# Nanobody variants against a RusA-like endonuclease

The target is the Holliday junction resolvase RusA-like endonuclease from Phyllobacteriaceae, possibly a single domain of it.

Target sequence: MTTVRIDLPFPPSVHGLYRGGRWRGDISPEYKAWRDHAGLMLNRQSAPSFDGPVRAFIRFVPPDNRKRDGDNYVKAIFDLLVSHGVIKADDRSILVSHYVEWETDGPPCTVVIQPADDDTWQPIGDAITRVMAAIPMPQRKSA

Starting nanobody, numbered sequentially: EVQLVESGGGLVQAGGSLRLSCVASGIISRYSFLAWYRQPPGNERDWVATIYSGDTLYADSVKGRFTVSRDNAKNTLYLQMNSLEPEDTATYYCWDLYRNIWGQGTLVTVSS

Folding the sequences together gives this model.
């Protein structure tokens, strides 16, 4: 399986997935609409299924200049990919890594998925490993 | 900051027609899913219809009776409602999914 690009609508924040909180089972209208429409876009793009571990790249183009924490916007995306069988799970055994980038122009949400062992990532992974090896472990300081 | 304003609601007899409009105060992104929702008295807000890049989707209860459309030059979303039934009575809202903004709603009352 090679690299795949998927375009999606801009997702709701993790804080906006449920109304009424807790276990009521009330999916917010925003999340329900997004999920239904994103699923339509997935089907129209003939998104394939990955059998093994993957890495994901996500580019967001937000609708405005409000500050946003990227971690709050990926949950809906990965839940969608799992529920449609594009990836088997969103735990670390399958979703090895993901990268989030914010841009000012272009499609609202672009997801790029590739096998975790794809050689495109090898140079980046090697660079990260070198940086980690060169940075000493933080040491406890005397108070 | 974009605002959405619905209009065209009112009182109509069963079998009648209405056209709702939703005007945006700014440019609506071509990437936006634009939707109509309705909230019947005392009930939850229900999805009615959506338009995205020429594709349209309808709730089963309105298929064949309602038509959603948009005019990009006027930043306006439309809902043409035909063969209205008393159960269509509701406050109708437009929603821009990309910006996650709602209009204030317009009341449609369908009498027997």
């Amino acid at each position: 399986m090679t690299t795949v690009r998927i375009d999606l609508p801009f997702p709701p924040s993790v804080h906006g997935l449920y109304r009424g909180g807790r276990w009521r089972g009330d999916i917010s209208p925003e999340y329900k609409a997004w999920r239904d429409h994103a699923g339509l876009m997935l089907n129209r793009q003939s998104a394939p299924s990955f059998d093994g571990p993957v890495r994901a790249f996500i580019r967001f183009v937000p609708p405005d200049n409000r500050k946003r924490d990227g971690d709050n916007y990926v949950k809906a995306i990965f839940d969608l990919l799992v529920s449609h069988g594009v990836i088997k799970a969103d735990d670390r055994s399958i979703l090895v890594s993901h990268y989030v980038e914010w841009e000012t122009d272009g499609p609202p949400c672009t997801v790029v998925i590739q096998p975790a062992d794809d050689d495109t990532w090898q140079p980046i992974g090697d660079a990260i490993t070198r940086v980690m090896a060169a940075i000493p472990m933080p040491q406890r300081k005397s108070a | 900051e974009v605002q959405l304003v619905e209009s065209g609601g009112g009182l109509v007899q069963a079998g009648g027609s209405l056209r709702l409009s939703c005007v945006a105060s700014g440019i609506i992104s071509r990437y936006s899913f634009l939707a109509w929702y309705r909230q019947p008295p005392g009930n939850e807000r229900d999805w009615v219809a959506t338009i995205y890049s020429g594709d349209t989707l309808y709730a089963d209860s309105v298929k064949g009776r309602f038509t959603v459309s948009r005019d990009n030059a006027k930043n306006t979303l439309y809902l043409q409602m035909n063969s209205l039934e008393p159960e269509d009575t509701a406050t109708y809202y437009c929603w821009d999914l990309y910006r996650n903004i709602w209009g204030q709603g317009t009341l449609v009352t369908v009498s027997s």

Every structure and outcome described here was computed rather than measured.

## 1. Y31R + W95R + Y98V

This variant scored far below the starting sequence and could not be placed reliably on the target. Nanobody Tyr31 had rested on target Gly106, Pro107 and Pro108, and Trp95 on helical Pro29, Glu30 and Ala33. Nanobody Tyr98 had covered target Phe10, Pro62, Pro63 and Pro108, hydrogen-bonding to the Val61 and Pro62 backbone. Removing these rings together probably cost too much nonpolar contact.

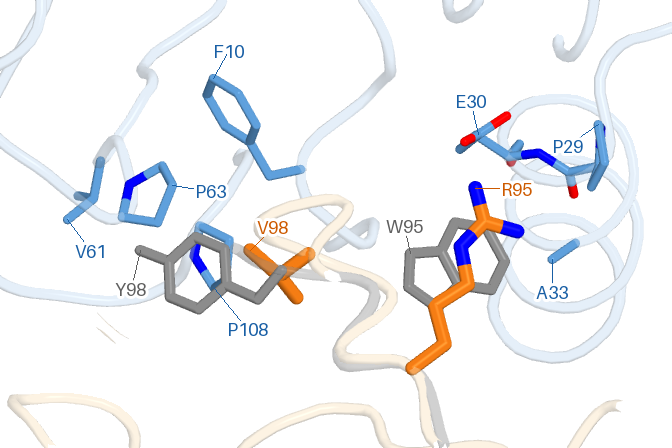
Y98V and W95R laid onto the parent pose near Phe10, Pro29, Glu30 and Pro63, with old side chains gray, new ones orange and target residues blue. Only one of the repeated predictions is pictured each time, with dashes for its possible hydrogen bonds; the discussion ignores those that don't recur across predictions.

## 2. Y31L + F33S + Y52S

The predicted effect was strongly negative, leaving no dependable binding mode. Besides Tyr31, the nanobody lost CDR1 Phe33, which had met target Pro9, His37 and Met41, and CDR2 Tyr52, which also contacted that methionine. Small, polar serines probably could not cover this surface.

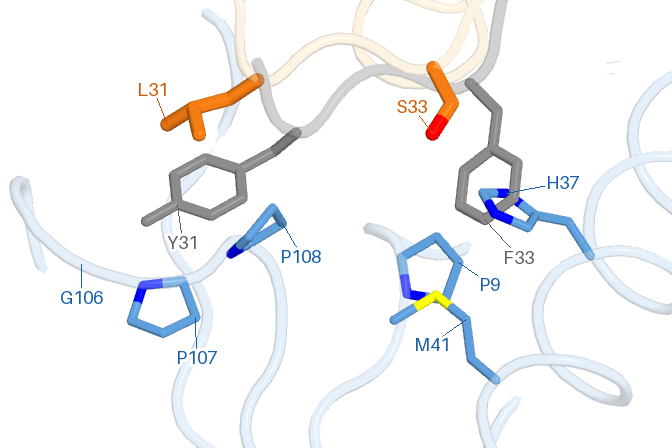
F33S and Y31L beside target Pro9, His37, Met41 and Pro108.

## 3. D55W + Y98L

This pair was predicted to destabilize the complex severely, and its geometry was uncertain. Tryptophan could not reproduce the salt bridge from nanobody Asp55 to target Arg44, while leucine lacked Tyr98's ring and hydroxyl. Either loss could have been responsible.

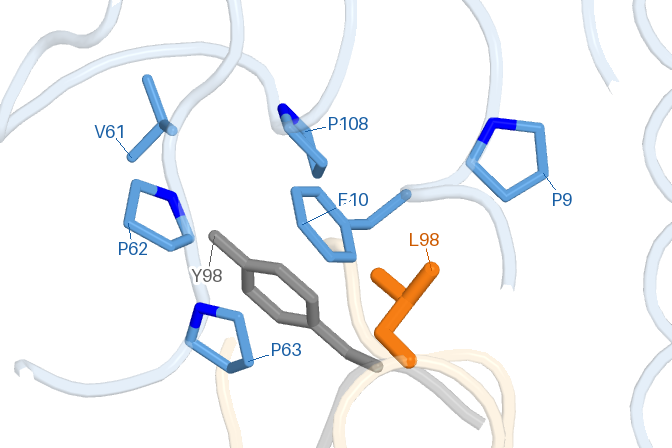
Y98L laid onto the parent pose near target Phe10, Val61, Pro62 and Pro63.

## 4. D55E + W95Y

These substitutions were predicted to stabilize the complex, and the variant became the parent sequence. The pose shifted, with nanobody Glu55 preserving the bridge to target Arg44. In CDR3, Tyr95 kept target Ala33 but gave up Pro29 and Glu30. The longer acid or smaller ring may have allowed better seating.

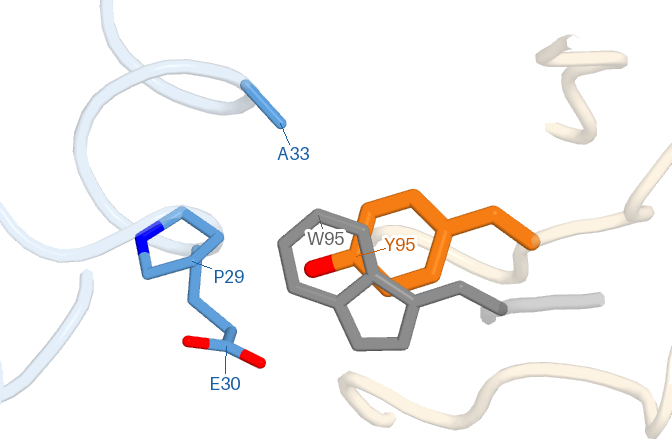
W95Y facing target Pro29, Glu30 and Ala33.

## 5. Y52L + Y95N

The predicted effect was neutral, so the parent sequence stayed. Nanobody Tyr52 had only grazed target Met41, and leucine found no lasting partner; Asn95 merely brushed target Ala33. New contacts perhaps compensated: nanobody Tyr37 hydrogen-bonded to target Asp36, while Trp47 and Leu97 reached target Leu40 and Pro9, respectively.

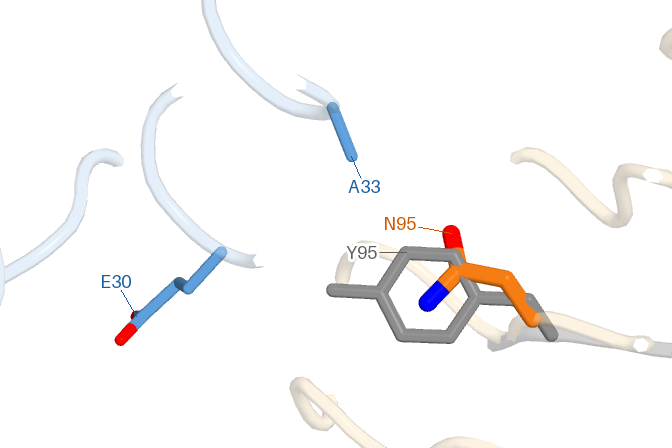
Y95N near target Glu30 and Ala33.

## 6. T50Y + E55Q + Y98F

The variant scored far below the parent sequence, with no convincing arrangement of the chains. Tyrosine may have been too bulky where nanobody Thr50 had hydrogen-bonded to target His37. Glutamine removed the charge facing target Arg44, and phenylalanine removed nanobody Tyr98's hydroxyl. Their individual costs could not be separated.

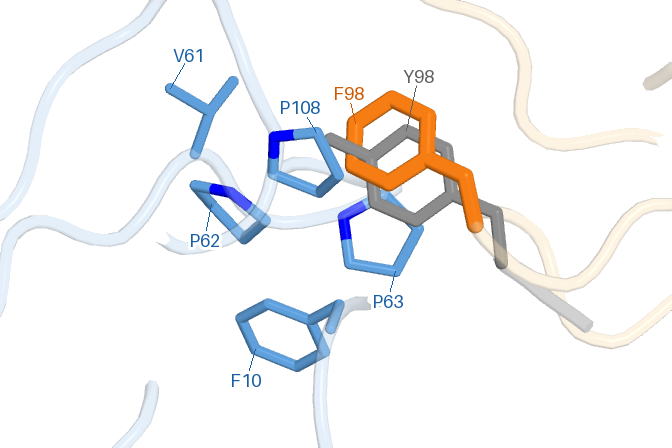
Y98F among target Phe10, Val61, Pro62 and Pro63.

## 7. F33G + T50L + Y98V

A large destabilization was predicted, and the nanobody's position was unresolved. Its Phe33 and Thr50 had both contacted target His37; glycine offered no side chain and leucine no hydrogen-bonding group. Valine was probably too short to span the target loops as nanobody Tyr98 had.

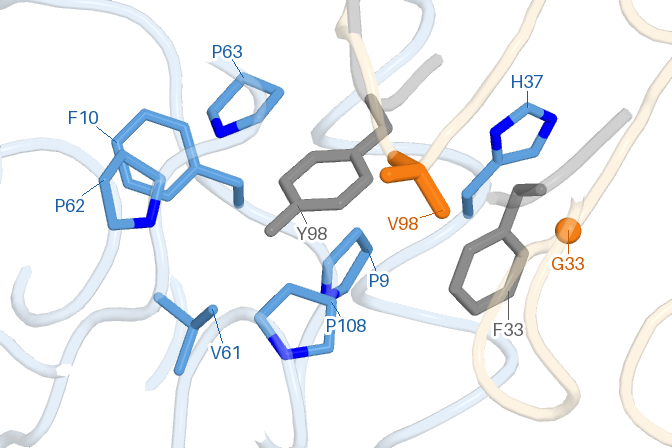
Y98V and F33G near target Pro9, Phe10, His37 and Pro62.

## 8. Y31K + Y98W + R99S

This combination scored below the parent sequence. Nanobody Lys31 gave up tyrosine's contacts with target Gly106 to Pro108 and only skimmed nearby residues. Nanobody Trp98 covered tyrosine's patch plus target Val61, keeping the Val61 backbone hydrogen bond but losing the one to Pro62. Nanobody Ser99 settled against target Pro63. The contacts suggested Lys31 as the likeliest liability.

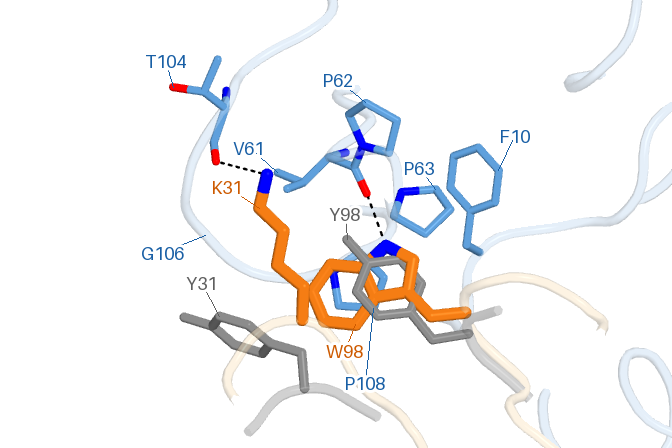
Y98W and Y31K near target Phe10, Val61, Gly106 and Pro108.

## 9. Y31P + A35V + Y98D

The predicted effect was sharply negative, and no trustworthy complex emerged. Proline removed nanobody Tyr31's ring and may have distorted CDR1, while valine enlarged Ala35 at the edge of target His37. Nanobody Asp98 would have put a charge against a largely nonpolar patch.

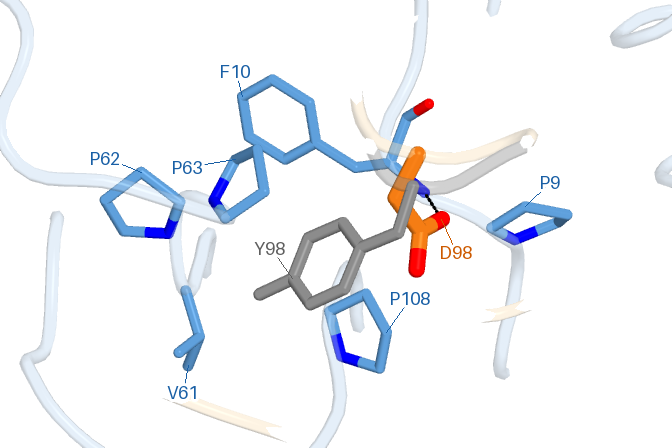
Y98D beside target Phe10, Val61, Pro62 and Pro63.

## 10. Y95H + L97N + N100K

This variant scored above the parent sequence and replaced it. Nanobody positions 95, 97 and 100 had contacted target Ala33, His37 and Glu30, respectively, yet their replacements touched the target only lightly. The benefit may have come from a shift in pose. Nanobody Phe33 exchanged target Met41 for Ala33 and Trp34, and framework Tyr37 met target Pro29.

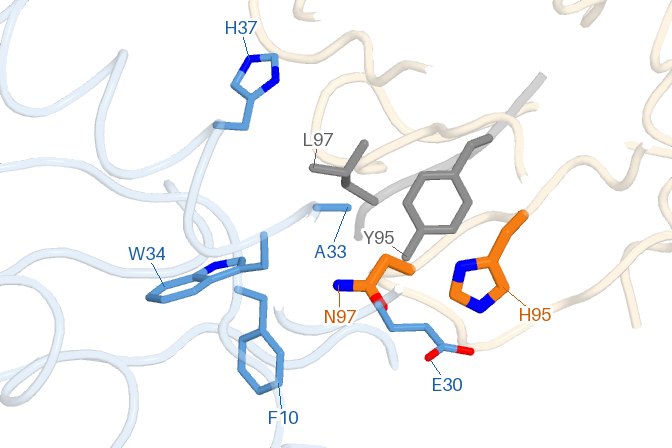
L97N and Y95H near target Phe10, Glu30, Trp34 and His37.

## 11. Y31N + Y52N + L57F

These changes were predicted to destabilize the complex greatly. Nanobody Asn31 hydrogen-bonded to the target Gly106 backbone, but Asn52 lost the contacts that tyrosine by then made with target Pro9, His37 and Met41. Nanobody position 57 moved from target Asp36 and His37 to Leu40 and Arg44. As the pose shifted, nanobody Phe33 also left target Pro9, Ala33 and Trp34. New polar contacts apparently could not repay the lost packing.

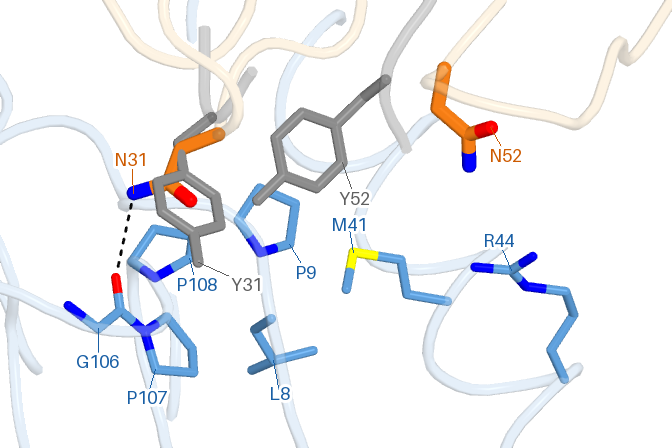
Y31N and Y52N near target Pro9, Met41, Arg44 and Gly106.

## 12. F33L + Y98W + K100N

The predicted effect was positive, making this the new parent sequence. Nanobody Leu33 retained target Pro9, Trp34 and His37, though not Ala33. Nanobody Trp98 again added packing against target Val61 and hydrogen-bonded to its backbone, while the restored Asn100 had no stable partner. Nanobody Asn97 gained a hydrogen bond to the target Phe10 backbone, and Tyr52's backbone gained one to target His37. The broader indole plausibly helped, although it was never tested alone.

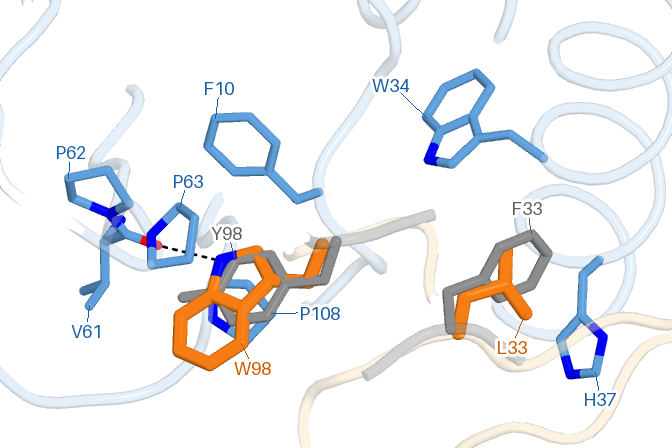
Y98W and F33L among target Phe10, Trp34, His37 and Val61.

## 13. Y31R + S53E + E55D

The variant scored level with the parent sequence and was not kept. Nanobody Arg31 lay against target Val61 and Pro108, formed a salt bridge with Asp105 and hydrogen-bonded to the Gly106 backbone, perhaps making up for the missing ring. Nanobody Glu53 lost serine's faint contact with target Met41. The shorter Asp55 still bridged to target Arg44 but no longer reached Leu40.

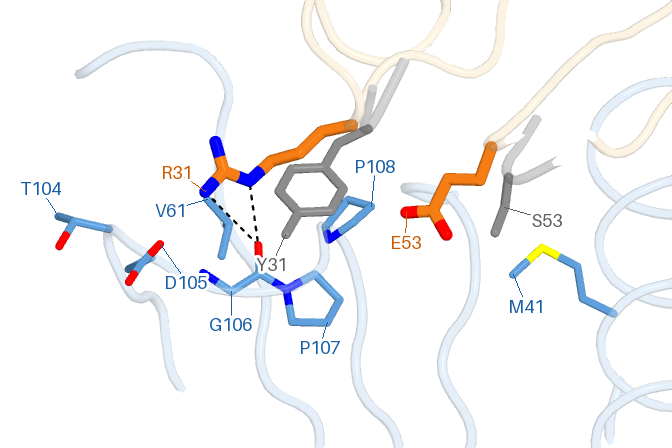
Y31R and S53E near target Met41, Asp105, Gly106 and Pro108.

## 14. L33M + W98M

Two methionines scored far below the parent sequence. Nanobody Met33 kept leucine's partners and added target Ala33. Met98, however, retained only target Phe10 and Pro63, losing Val61, Pro62, Pro108 and the backbone hydrogen bond. This pointed to the missing indole as the main cost, though nanobody Glu44 also lost its bridge to target Arg19.

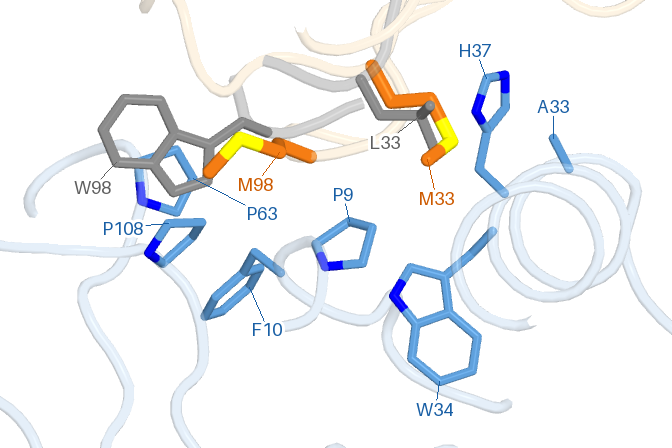
W98M and L33M near target Phe10, His37, Pro63 and Pro108.

## 15. Y31F + T50V + T56N

The predicted effect was strongly negative, with no reliable placement of the nanobody. Its Tyr31 lost only a hydroxyl, and Thr56 had been peripheral. Valine matched nanobody Thr50 in shape but could not supply its hydrogen bond to target His37, making that substitution the leading suspect.

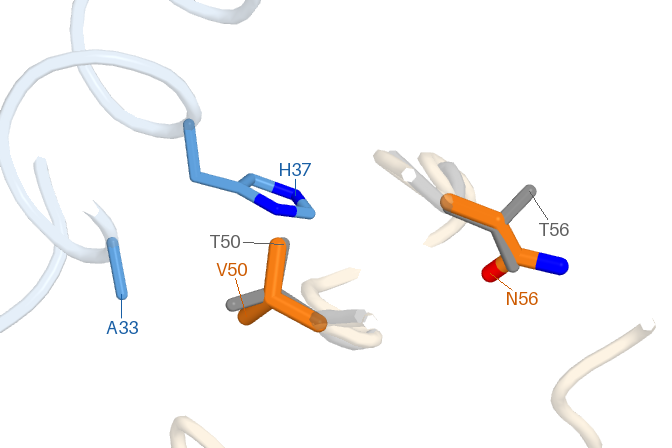
T50V and T56N laid onto the parent pose near target Ala33 and His37.

## 16. I51A + Y52V

Substantial destabilization was predicted for this pair. Nanobody Ile51 had made only marginal contact with target His37, and alanine made none that lasted. Val52 still touched that histidine but lost its backbone hydrogen bond, along with target Pro9 and Met41. Valine probably lacked the reach, and shrinking Ile51 may also have loosened CDR2.

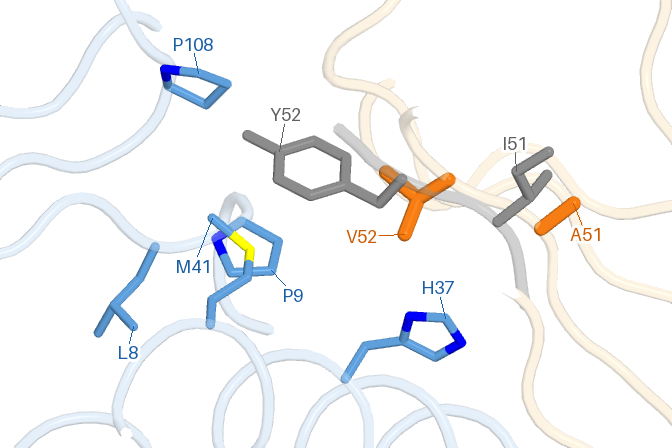
Y52V and I51A near target Pro9, His37 and Met41.

## 17. T50N + T56I + L57F

This variant fell far below the parent sequence in predicted stability. Nanobody Asn50 hydrogen-bonded to the target Ala33 backbone instead of His37, Phe57 kept target Asp36 but left His37, and Ile56 made no persistent contact. Nanobody Tyr52's backbone bond to His37 disappeared too, suggesting that the network around this histidine mattered.

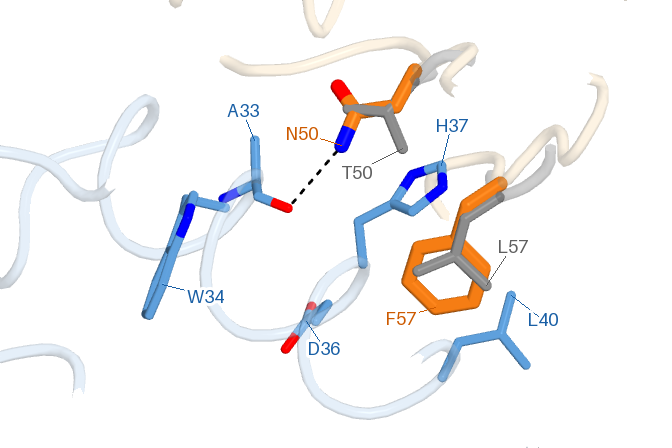
T50N and L57F beside target Ala33, Asp36 and His37.

## The final design and the target's preferences

Variant 12 was the best overall, scoring far above the start with a confidently predicted interface. It carried F33L, D55E, W95H, L97N and Y98W.

Final sequence: EVQLVESGGGLVQAGGSLRLSCVASGIISRYSLLAWYRQPPGNERDWVATIYSGETLYADSVKGRFTVSRDNAKNTLYLQMNSLEPEDTATYYCHDNWRNIWGQGTLVTVSS

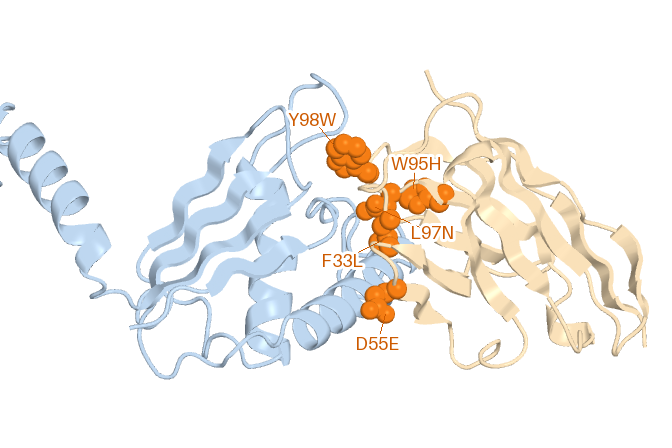
The final complex, with the target pale blue, the nanobody pale orange and side chains that differ from the start as orange spheres.

The predictions favored a large aromatic with a hydrogen-bond donor, tryptophan or tyrosine, at nanobody position 98, facing target Phe10, Val61 to Pro63 and Pro108. Around target His37, they favored nanobody Thr50 for its hydrogen bond, leucine or phenylalanine at 33, Leu57 and, in the final pose, Tyr52. An acid at nanobody position 55 suited target Arg44. Tyrosine at 31 suited the target's Gly106 to Pro108 loop, with arginine tolerated in one combination.

Nanobody position 95 did not need a large ring, and Asn97 supplied a hydrogen bond to the target Phe10 backbone. Framework Glu44 and Asp46 paired with target Arg19, and Arg45 with target Glu30, but these were never varied.

Because substitutions always came in groups, these preferences remain inferences. The predictions argued against nonaromatic residues at nanobody position 98, replacing Thr50, very small residues at 33 or 52, and removing the negative charge at 55.